# Fitting a minibinder to a DUF4825 protein

How can a small helical protein meet a surface where exposed tryptophans and prolines lie among charged side chains, mostly on loops? Covering nonpolar groups generally helps, but polar groups stripped of water need new partners. This is the problem posed to a 70-residue minibinder by its target, a DUF4825 domain-containing protein from Bacillota. All structures and binding effects here are computed, not measured.

Target sequence: MNADNYKISTLPYIENASNEIMEKYNIKAQYETEPPHGDSIYSISIKGKALPFWIYGRDVTFIGNSMVMVESVRCKTWDPIETIIIDLENEVYASLKEWYTDISFVNNRIELSNQVVKMDKRILNNFENLEWISF

Starting binder: GSMYDEMGIPPEAQKLIDAAFEAAEKVAKRGSPEEADKLARELARKLEKYIPYEELLIMLRYFILRERRR

Predicted structure:
């Protein structure tokens, strides 16, 4: 029983990251670009390994002590946005296949929704069935 | 700006896109959510020869969402 492992903490802007988890996993973000009227996009490395995508440096959401959700894009693009989850300890990531603007922890479950594009709320009960990719 | 240049958007279109975001800002603060979304769709449609419709629409919708949360 690890309900506390799903404590959610959101970092509004990655550039001011003095977060203990970012220090522990050596999470580094390098500014790359930004869309007009949009937020900055970063390349990212974790434990000294470069990830093969870029992220928006906004609403970086930590789940427990070792997972983070970010809004990802392919390198050198601003869209389409897909929410990914990164398992920092195991050095794997998985695309959730959709863009979620809101992430909450309710009743020992992660609830995902998007207020920009109509979609059904998604309940993420466990992470075992995700398509994990090593980095 | 080189940000628009990265998108391949010509200079004349850049001013039109900036004006679209100015209009979206006003409707985000003063209009209903329905009025704001209608404007976002109209702007994305008018500018689709310069930037793909879905790209601009999503940018405008997200911008409106963030403006309303301020």
């Amino acid at each position: 029983m690890n309900a506390d492992n799903y404590k959610i903490s959101t970092l509004p802007y990655i550039e001011n990251a003095s977060n203990e988890i970012m220090e522990k996993y050596n999470i580094k973000a390098q500014y790359e670009t930004e869309p007009p009227h949009g937020d900055s996009i970063y390349s990212i490395s974790i434990k000294g390994k470069a990830l093969p995508f870029w992220i928006y440096g906004r609403d970086v959401t930590f789940i427990g002590n070792s997972m983070v959700m970010v809004e990802s894009v392919r390198c050198k693009t601003w869209d389409p946005i897909e929410t990914i989850i990164i398992d920092l300890e195991n050095e794997v990531y998985a695309s959730l296949k959709e863009w979620y603007t809101d992430i909450s922890f309710v009743n020992n479950r992660i609830e995902l929704s998007n207020q920009v594009v109509k979609m059904d709320k998604r309940i993420l009960n466990n992470f075992e069935n995700l398509e994990w990719i090593s980095f | 700006g080189s940000m628009y240049d990265e998108m391949g958007i010509p200079p004349e279109a850049q001013k039109l896109i900036d004006a679209a975001f100015e209009a979206a800002e006003k409707v985000a603060k003063r209009g209903s959510p329905e009025e704001a979304d209608k404007l976002a769709r109209e702007l994305a449609r008018k500018l689709e020869k310069y930037i793909p419709y879905e790209e601009l629409l999503i940018m405008l919708r997200y911008f409106i969402l963030r403006e309303r949360r301020r």

At the start, binder helices 1 and 2 meet the target's Thr33–His37 stretch and Trp78, while helix 4 reaches target residues including Asp39, Arg58, Trp99 and Val116. Each step mutates the best design so far, and its mutations are carried forward only if predicted binding improves.

## Step 1: M3K, M7V, L65N

How do these mutations affect binding?

Prediction: Binding suffers. In helix 1, Lys3 still meets target Glu34, but the shorter Val7 loses target Pro36 while keeping Trp78. In helix 4, Asn65 only grazes target Gln115. Reduced nonpolar contact is a plausible cause.

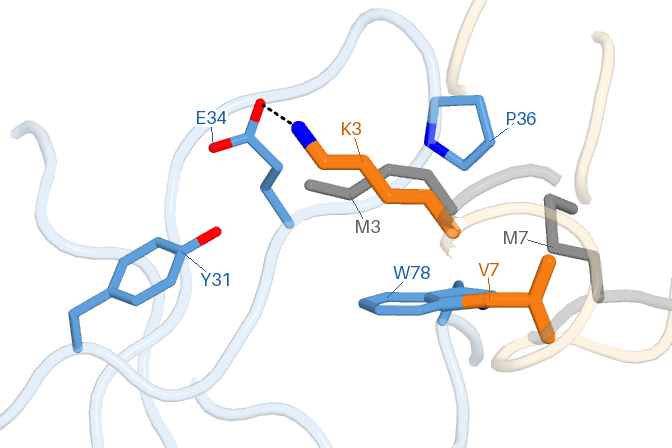
M3K and M7V near target Glu34, Pro36 and Trp78, with old side chains grey, new ones orange and target residues blue. Each close-up shows one of several predicted models, with close polar atoms joined by dashes; the discussion ignores those that don't recur across predictions.

## Step 2: M3Q, M7L, D18H, F21S

True or false: these mutations cost the binder some binding.

Prediction: True, binding is lost. The binder shifts, Gln3 trades target Glu34 for a backbone hydrogen bond to Thr33, and Leu7 loses target Pro36. In helix 2, His18 bonds to the target's Pro36 backbone instead of His37, and Ser21 offers that histidine no aromatic ring, which may loosen the fit.

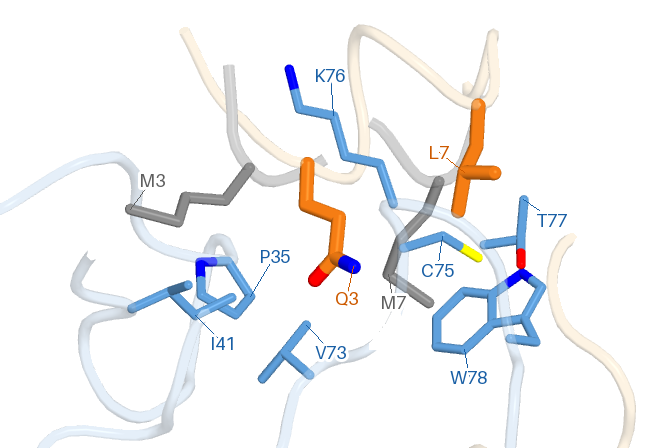
M3Q and M7L near target Pro35, Ile41 and Trp78, with the old binder laid onto the new pose.

## Step 3: G1M, M3L, E6K, M59R

Does this set improve complementarity?

Prediction: No, binding worsens. Met1 brushes target Thr33, Leu3 reaches target Thr33 and Pro35, and Arg59 lies against target Trp78 and Ile81. Losses may outweigh these gains: Lys6 gives up glutamate's hydrogen bond to target Thr33, and binder Met7 leaves target Pro36.

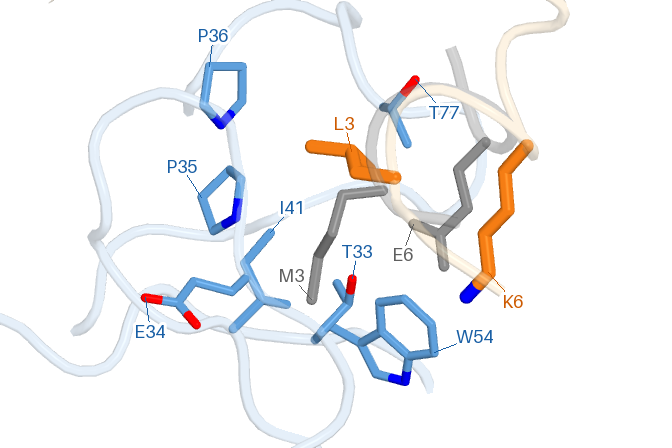
M3L and E6K near target Thr33, Pro35 and Trp54, with the old binder laid onto the new pose.

## Step 4: Y4F, M7Y, E12F

Characterise the effect on binding.

Prediction: Strongly unfavourable. No reliable bound structure emerges, so explanations are tentative. Phe4 removes a hydroxyl from the ring that met target Pro36, and Tyr7 puts a rigid ring where flexible methionine met target Pro36 and Trp78. Binder Glu12 had no lasting contact to lose.

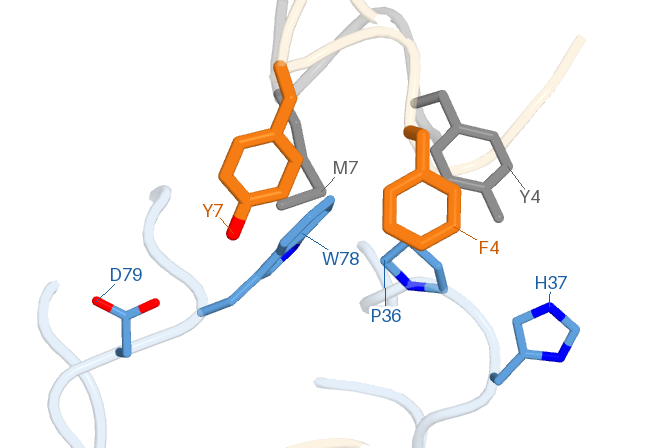
M7Y and Y4F with target Pro36, His37, Trp78 and Asp79.

## Step 5: M3W, E55K, M59N

True or false: this combination weakens binding.

Prediction: False; it gains binding and becomes the best design so far. Where Met3 rested on target Glu34, Trp3 hydrogen-bonds to target Thr33 and nestles among the target's Thr33–Pro36 stretch, Ile41 and Lys76–Trp78. An indole suits such a spot, offering a broad face and a hydrogen-bond donor.

In helix 4, Lys55 replaces a negative charge near target Asp79 with a salt bridge and bonds to the target's Thr77 backbone. Asn59 meets target Trp78. Binder Met7 and Ile58 lose target Pro36 and Trp99 respectively, apparently an affordable price. The gain cannot be assigned to any single mutation.

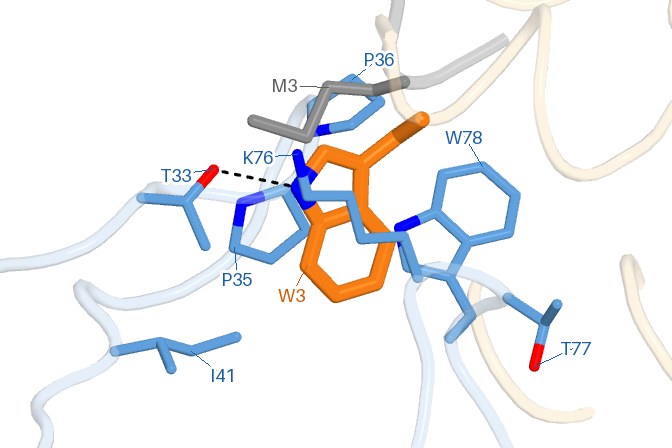
M3W among target Thr33, Pro35, Ile41, Lys76 and Trp78, with the old binder laid onto the new pose.

## Step 6: W3I, Y62E, R66N

Do these mutations improve the fit?

Prediction: No, binding worsens. Ile3 retains only target Pro36. In helix 4, Glu62 gains a salt bridge to target Arg58 but loses Thr101 and Val116, while Asn66 reduces the salt bridge with target Asp39 to a hydrogen bond. The new charge pair seems insufficient compensation.

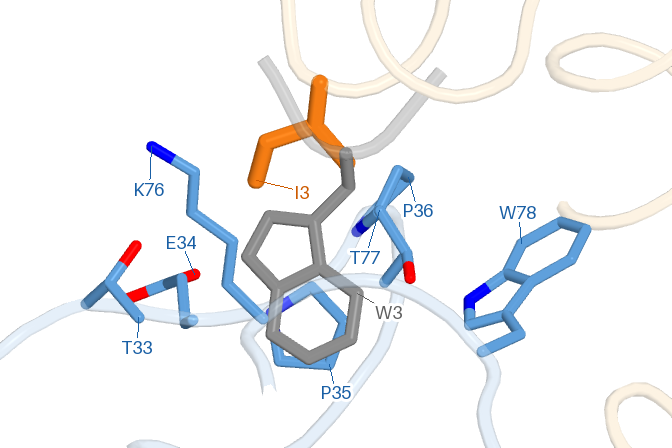
W3I with target Thr33–Pro36 and Lys76–Trp78.

## Step 7: M7K, I17Y, Y62W

What happens to binding with this set?

Prediction: It suffers greatly. Tyr17 reaches target His37, but Lys7 abandons target Thr77 and Trp78. Trp62 keeps tyrosine's neighbours without its hydrogen bond to target Arg58. The binder also shifts and its Trp3 loses target Thr33 and Glu34, suggesting that the damage spreads beyond the mutated positions.

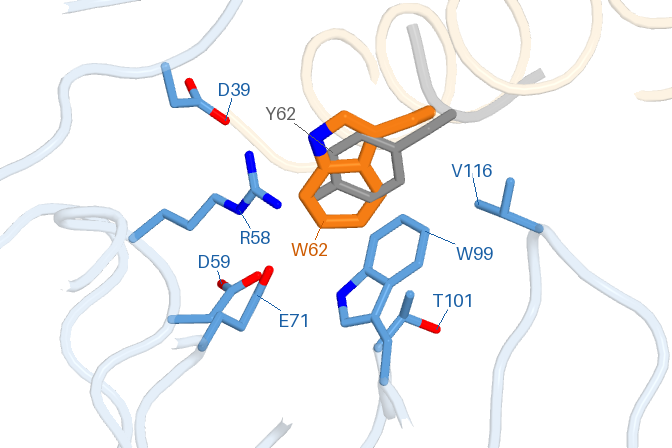
Y62W with target Arg58, Trp99, Thr101 and Val116.

## Step 8: E6Q, F21R, Y62H

True or false: these mutations sacrifice binding.

Prediction: True, and heavily. The complex cannot be modelled with confidence. Previously, Glu6 met target Lys76, Phe21 lay against target His37 and Trp78, and Tyr62 spanned target Arg58, Trp99 and Val116. Replacing those rings with a charged chain and a smaller, polar ring may undo that packing.

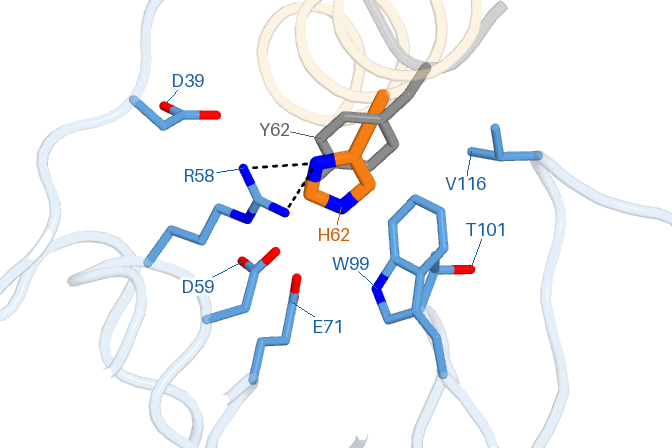
Y62H with target Asp39, Arg58, Trp99 and Val116.

## Step 9: G31Y, A36L, L43Q, R61L

Does this combination improve complementarity?

Prediction: Yes, binding improves, making this the best design so far. In helix 4, Leu61 settles against target Val116, which arginine only skimmed, a natural pairing of aliphatic groups. Binder Ile58 regains target Trp99, and binder Asn59 adds a hydrogen bond to target Trp78.

The binder's loop residue Tyr31 and helix 3 residues Leu36 and Gln43 make no lasting target contact. Leu61 is thus the most direct explanation, although indirect help from the others cannot be excluded.

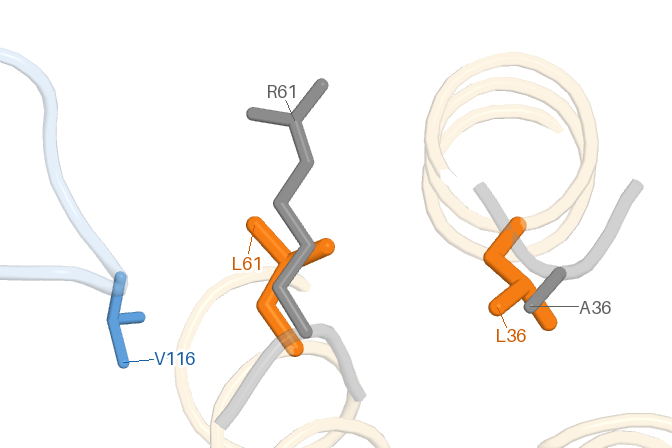
R61L and A36L, shown with target Val116.

## Step 10: I51S, N59Y, F63Y, R66Y

Characterise the effect of these mutations.

Prediction: Binding suffers severely, and the bound arrangement is uncertain. Ile51 and Asn59 had contacted target Trp78, Phe63 had met target His37, and Arg66 had paired with target Asp39. Serine offers less nonpolar surface, Tyr66 cannot supply the salt bridge, and the other tyrosines may crowd the interface.

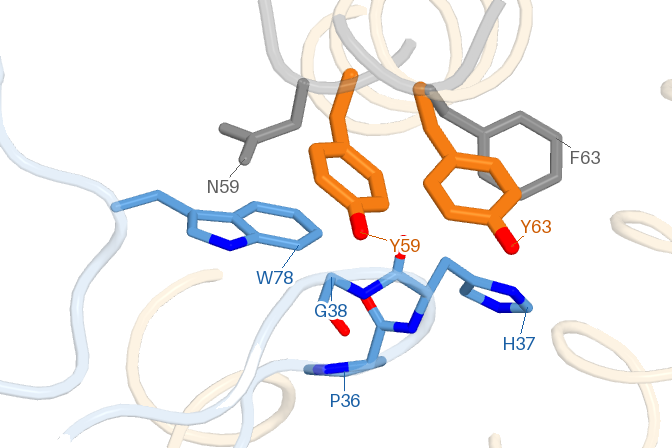
N59Y and F63Y with target His37 and Trp78, the variant laid onto the earlier design's pose.

## Step 11: D18S, K55N, N59W

True or false: this set costs binding.

Prediction: True, much is lost. Ser18 drops the hydrogen bond to target His37. Asn55 loses the target's Asp79 salt bridge and Thr77 backbone bond, while Trp59 touches target Trp78 without hydrogen-bonding. Contact alone appears a poor substitute for these polar links.

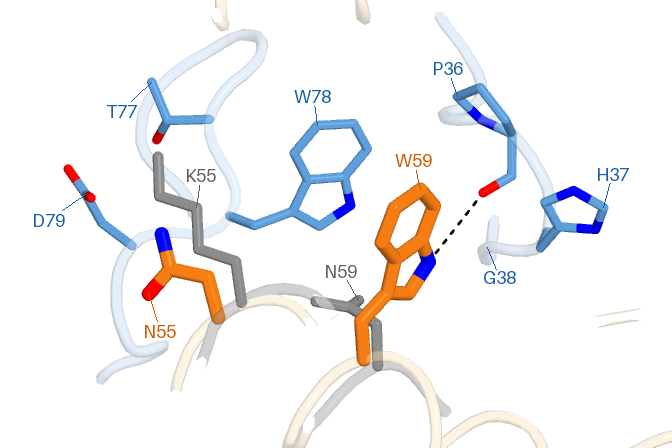
N59W and K55N with target Thr77, Trp78 and Asp79.

## Step 12: Y4K, E6D, L61V, L65V

Do these mutations make a better match for the target?

Prediction: No, binding is far worse, with no dependable placement of the binder. Lys4 removes the ring beside target Pro36. Asp6 and Val61 preserve their predecessors' chemistry but may be too short to reach target Lys76 and Val116. Valines at binder positions 61 and 65 also favour a helix less than leucines do.

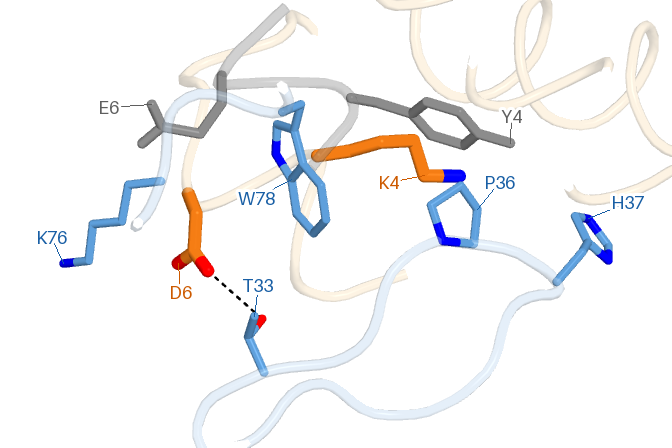
Y4K and E6D with target Pro36, His37 and Lys76.

## Step 13: W3P, F21W, N59R

How does binding respond to this combination?

Prediction: Very unfavourably. The binder moves, and Pro3 touches only target Glu34–Pro36, losing the Thr33 hydrogen bond and the reach to Trp78. Trp21 also loses target Trp78, and Arg59 no longer hydrogen-bonds to it. A looser hold around that ring probably contributes.

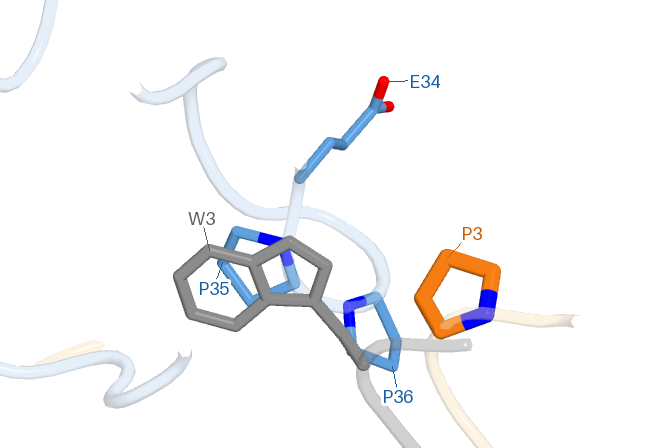
W3P beside target Glu34, Pro35 and Pro36, with the old binder laid onto the new pose.

## Step 14: W3F, M7Y, K55R

True or false: binding declines with these mutations.

Prediction: True, steeply. Phe3 keeps target Pro36 and Trp78 but loses Ile41, Lys76 and the Thr33 hydrogen bond. Tyr7 and Arg55 find new bonds to the target backbone, yet Arg55 forms no salt bridge with target Asp79. Preserving aromaticity and charge seems insufficient in this combination.

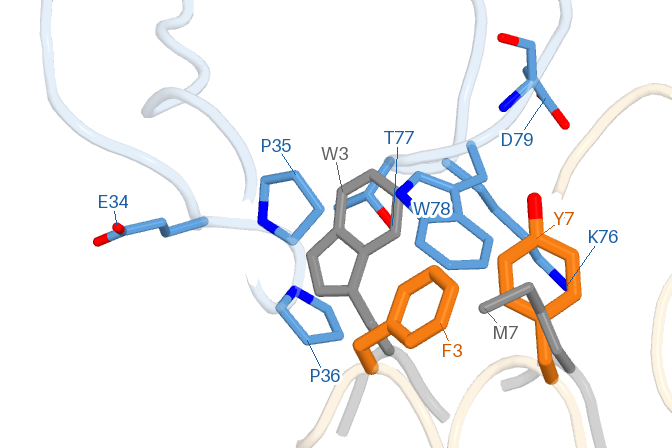
W3F and M7Y with target Pro36, Thr77, Trp78 and Asp79.

## Step 15: W3P, N59R, Y62K, L65R

Does this set improve the interface?

Prediction: No, binding worsens greatly. Lys62 forms salt bridges with target Asp39 and Glu71, Arg65 pairs with target Asp102, and Arg59 bonds to the target backbone. However, Pro3 retains only target Pro36, and binder Arg66 approaches the like charge of target Arg58. The added pairs may not repay lost packing and the cost of desolvating charges.

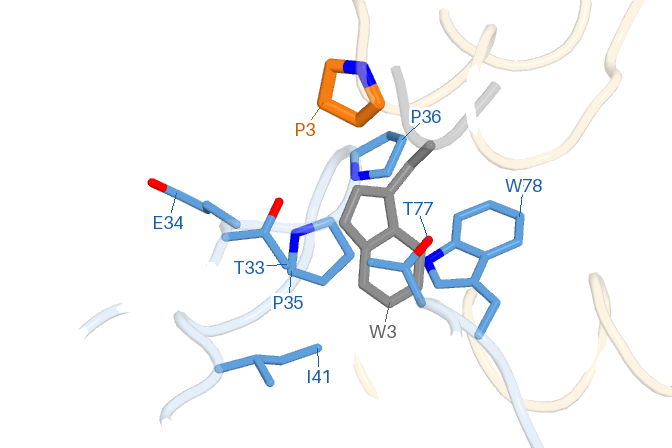
W3P with target Thr33–Pro36, Ile41 and Trp78.

## Step 16: E6W, D18H, K55N

Characterise the change in binding.

Prediction: Binding suffers badly. Trp6 adds contact with target Trp54, but His18 leaves target His37 for Pro36, and Asn55 loses the salt bridge to target Asp79. Binder Trp3 also loses target Ile41 and Lys76, perhaps displaced by the new indole nearby.

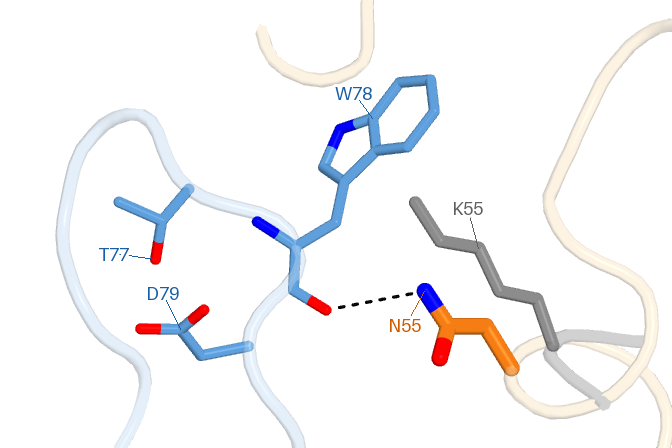
K55N with target Thr77, Trp78 and Asp79.

## Step 17: E6K, F21W, I51V, I58V

True or false: these mutations reduce binding.

Prediction: True, by a large margin. Without a trustworthy complex, only the old contacts offer clues. Lys6 might repel target Lys76, Trp21 might crowd target His37 and Trp78, and the valines trim side chains that met target Trp78, Trp99 and Val117.

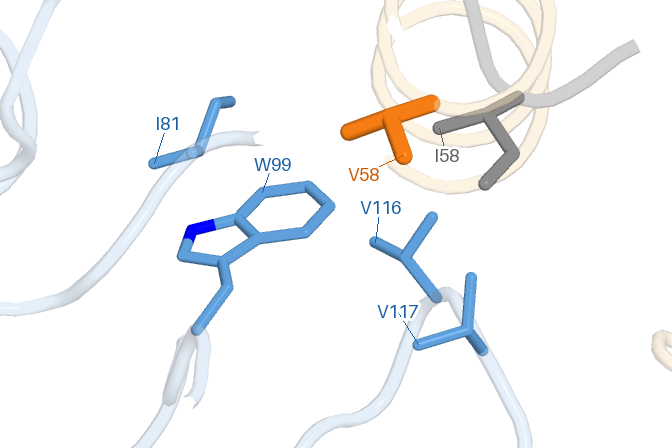
I58V with target Ile81, Trp99, Val116 and Val117.

## Step 18: W3M, L47N, K55E

Is complementarity better with this combination?

Prediction: No, binding is much worse, and no convincing bound structure results. Met3 removes the indole that bridged target loops, and Glu55 restores a negative charge where lysine paired with target Asp79. Leu47 made no lasting target contact, so any effect there may be on the binder's fold.

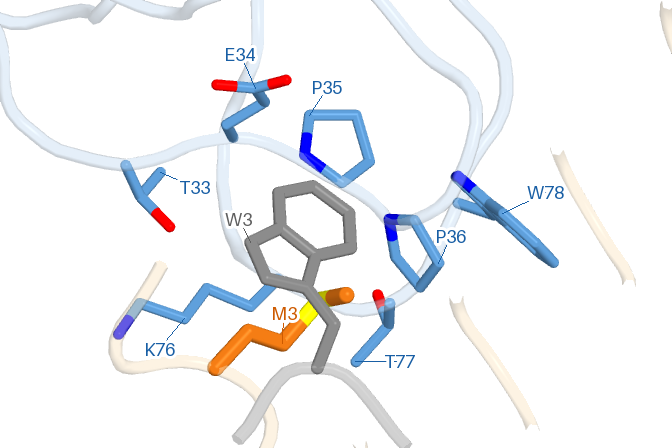
W3M with target Thr33–Pro36 and Lys76–Trp78, the variant laid onto the earlier design's pose.

## Step 19: W3M, K55E, N59M, L61R

What is the effect of restoring these starting residues?

Prediction: Binding suffers greatly. Met3 loses the hydrogen bond to target Thr33, Glu55 the salt bridge to target Asp79, and Met59 the hydrogen bond to target Trp78. Arg61 still contacts target Val116. Binder Tyr31, Leu36 and Gln43 remain, so they apparently cannot sustain the gains alone.

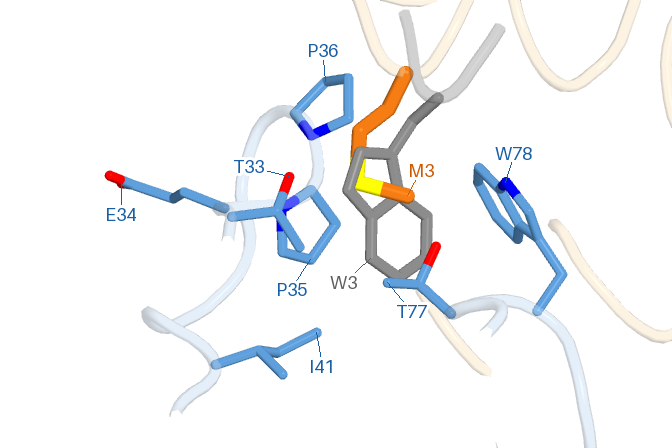
W3M with target Thr33–Pro36, Ile41, Thr77 and Trp78.

## The design carrying M3W, G31Y, A36L, L43Q, E55K, M59N and R61L

The best design overall comes from step 9 and includes the mutations of step 5. Its interface is confidently modelled, and its predicted binding is far better than the starting binder's.

Final binder: GSWYDEMGIPPEAQKLIDAAFEAAEKVAKRYSPEELDKLAREQARKLEKYIPYEKLLINLLYFILRERRR

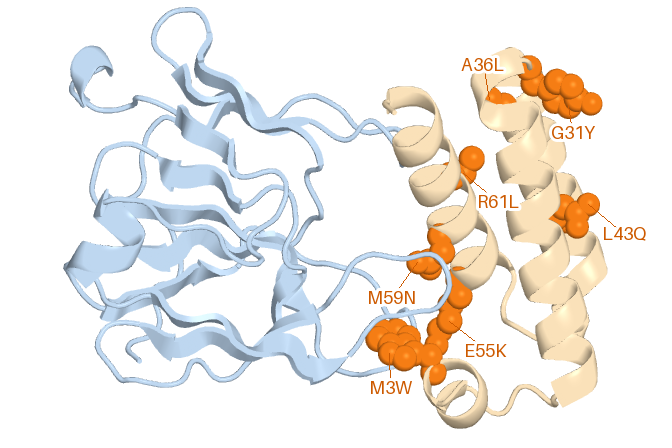
The final complex, with the target pale blue, the binder pale orange and side chains that differ from the start as orange spheres.

## What this target wants

Because mutations came in groups, preferences at single positions are inferences. In binder helix 1, the predictions favour Trp3, hydrogen-bonded to target Thr33 and bridging the loops around Pro36 and Trp78. Binder Tyr4, Glu6 and Met7 support that patch. Around target Trp78, they favour nonpolar binder Phe21 and Ile51, a small hydrogen-bonding Asn59, and Lys55 paired with target Asp79. Target His37 takes a hydrogen bond from binder Asp18 and aromatic contact from binder Phe21 and Phe63.

Along helix 4, the predictions favour aliphatic Ile58 and Leu61 against the target's Trp99, Val116 and Val117 patch. Binder Tyr62 combines packing with hydrogen bonds to target Asp39 and Arg58, while binder Arg66 and Arg69 pair with target Asp39 and Asp102 respectively.

The predictions disfavour combinations that shrink binder Trp3, remove or reverse the charge of Lys55, enlarge Asn59, or replace Phe21 or Tyr62, even when new contacts appear elsewhere.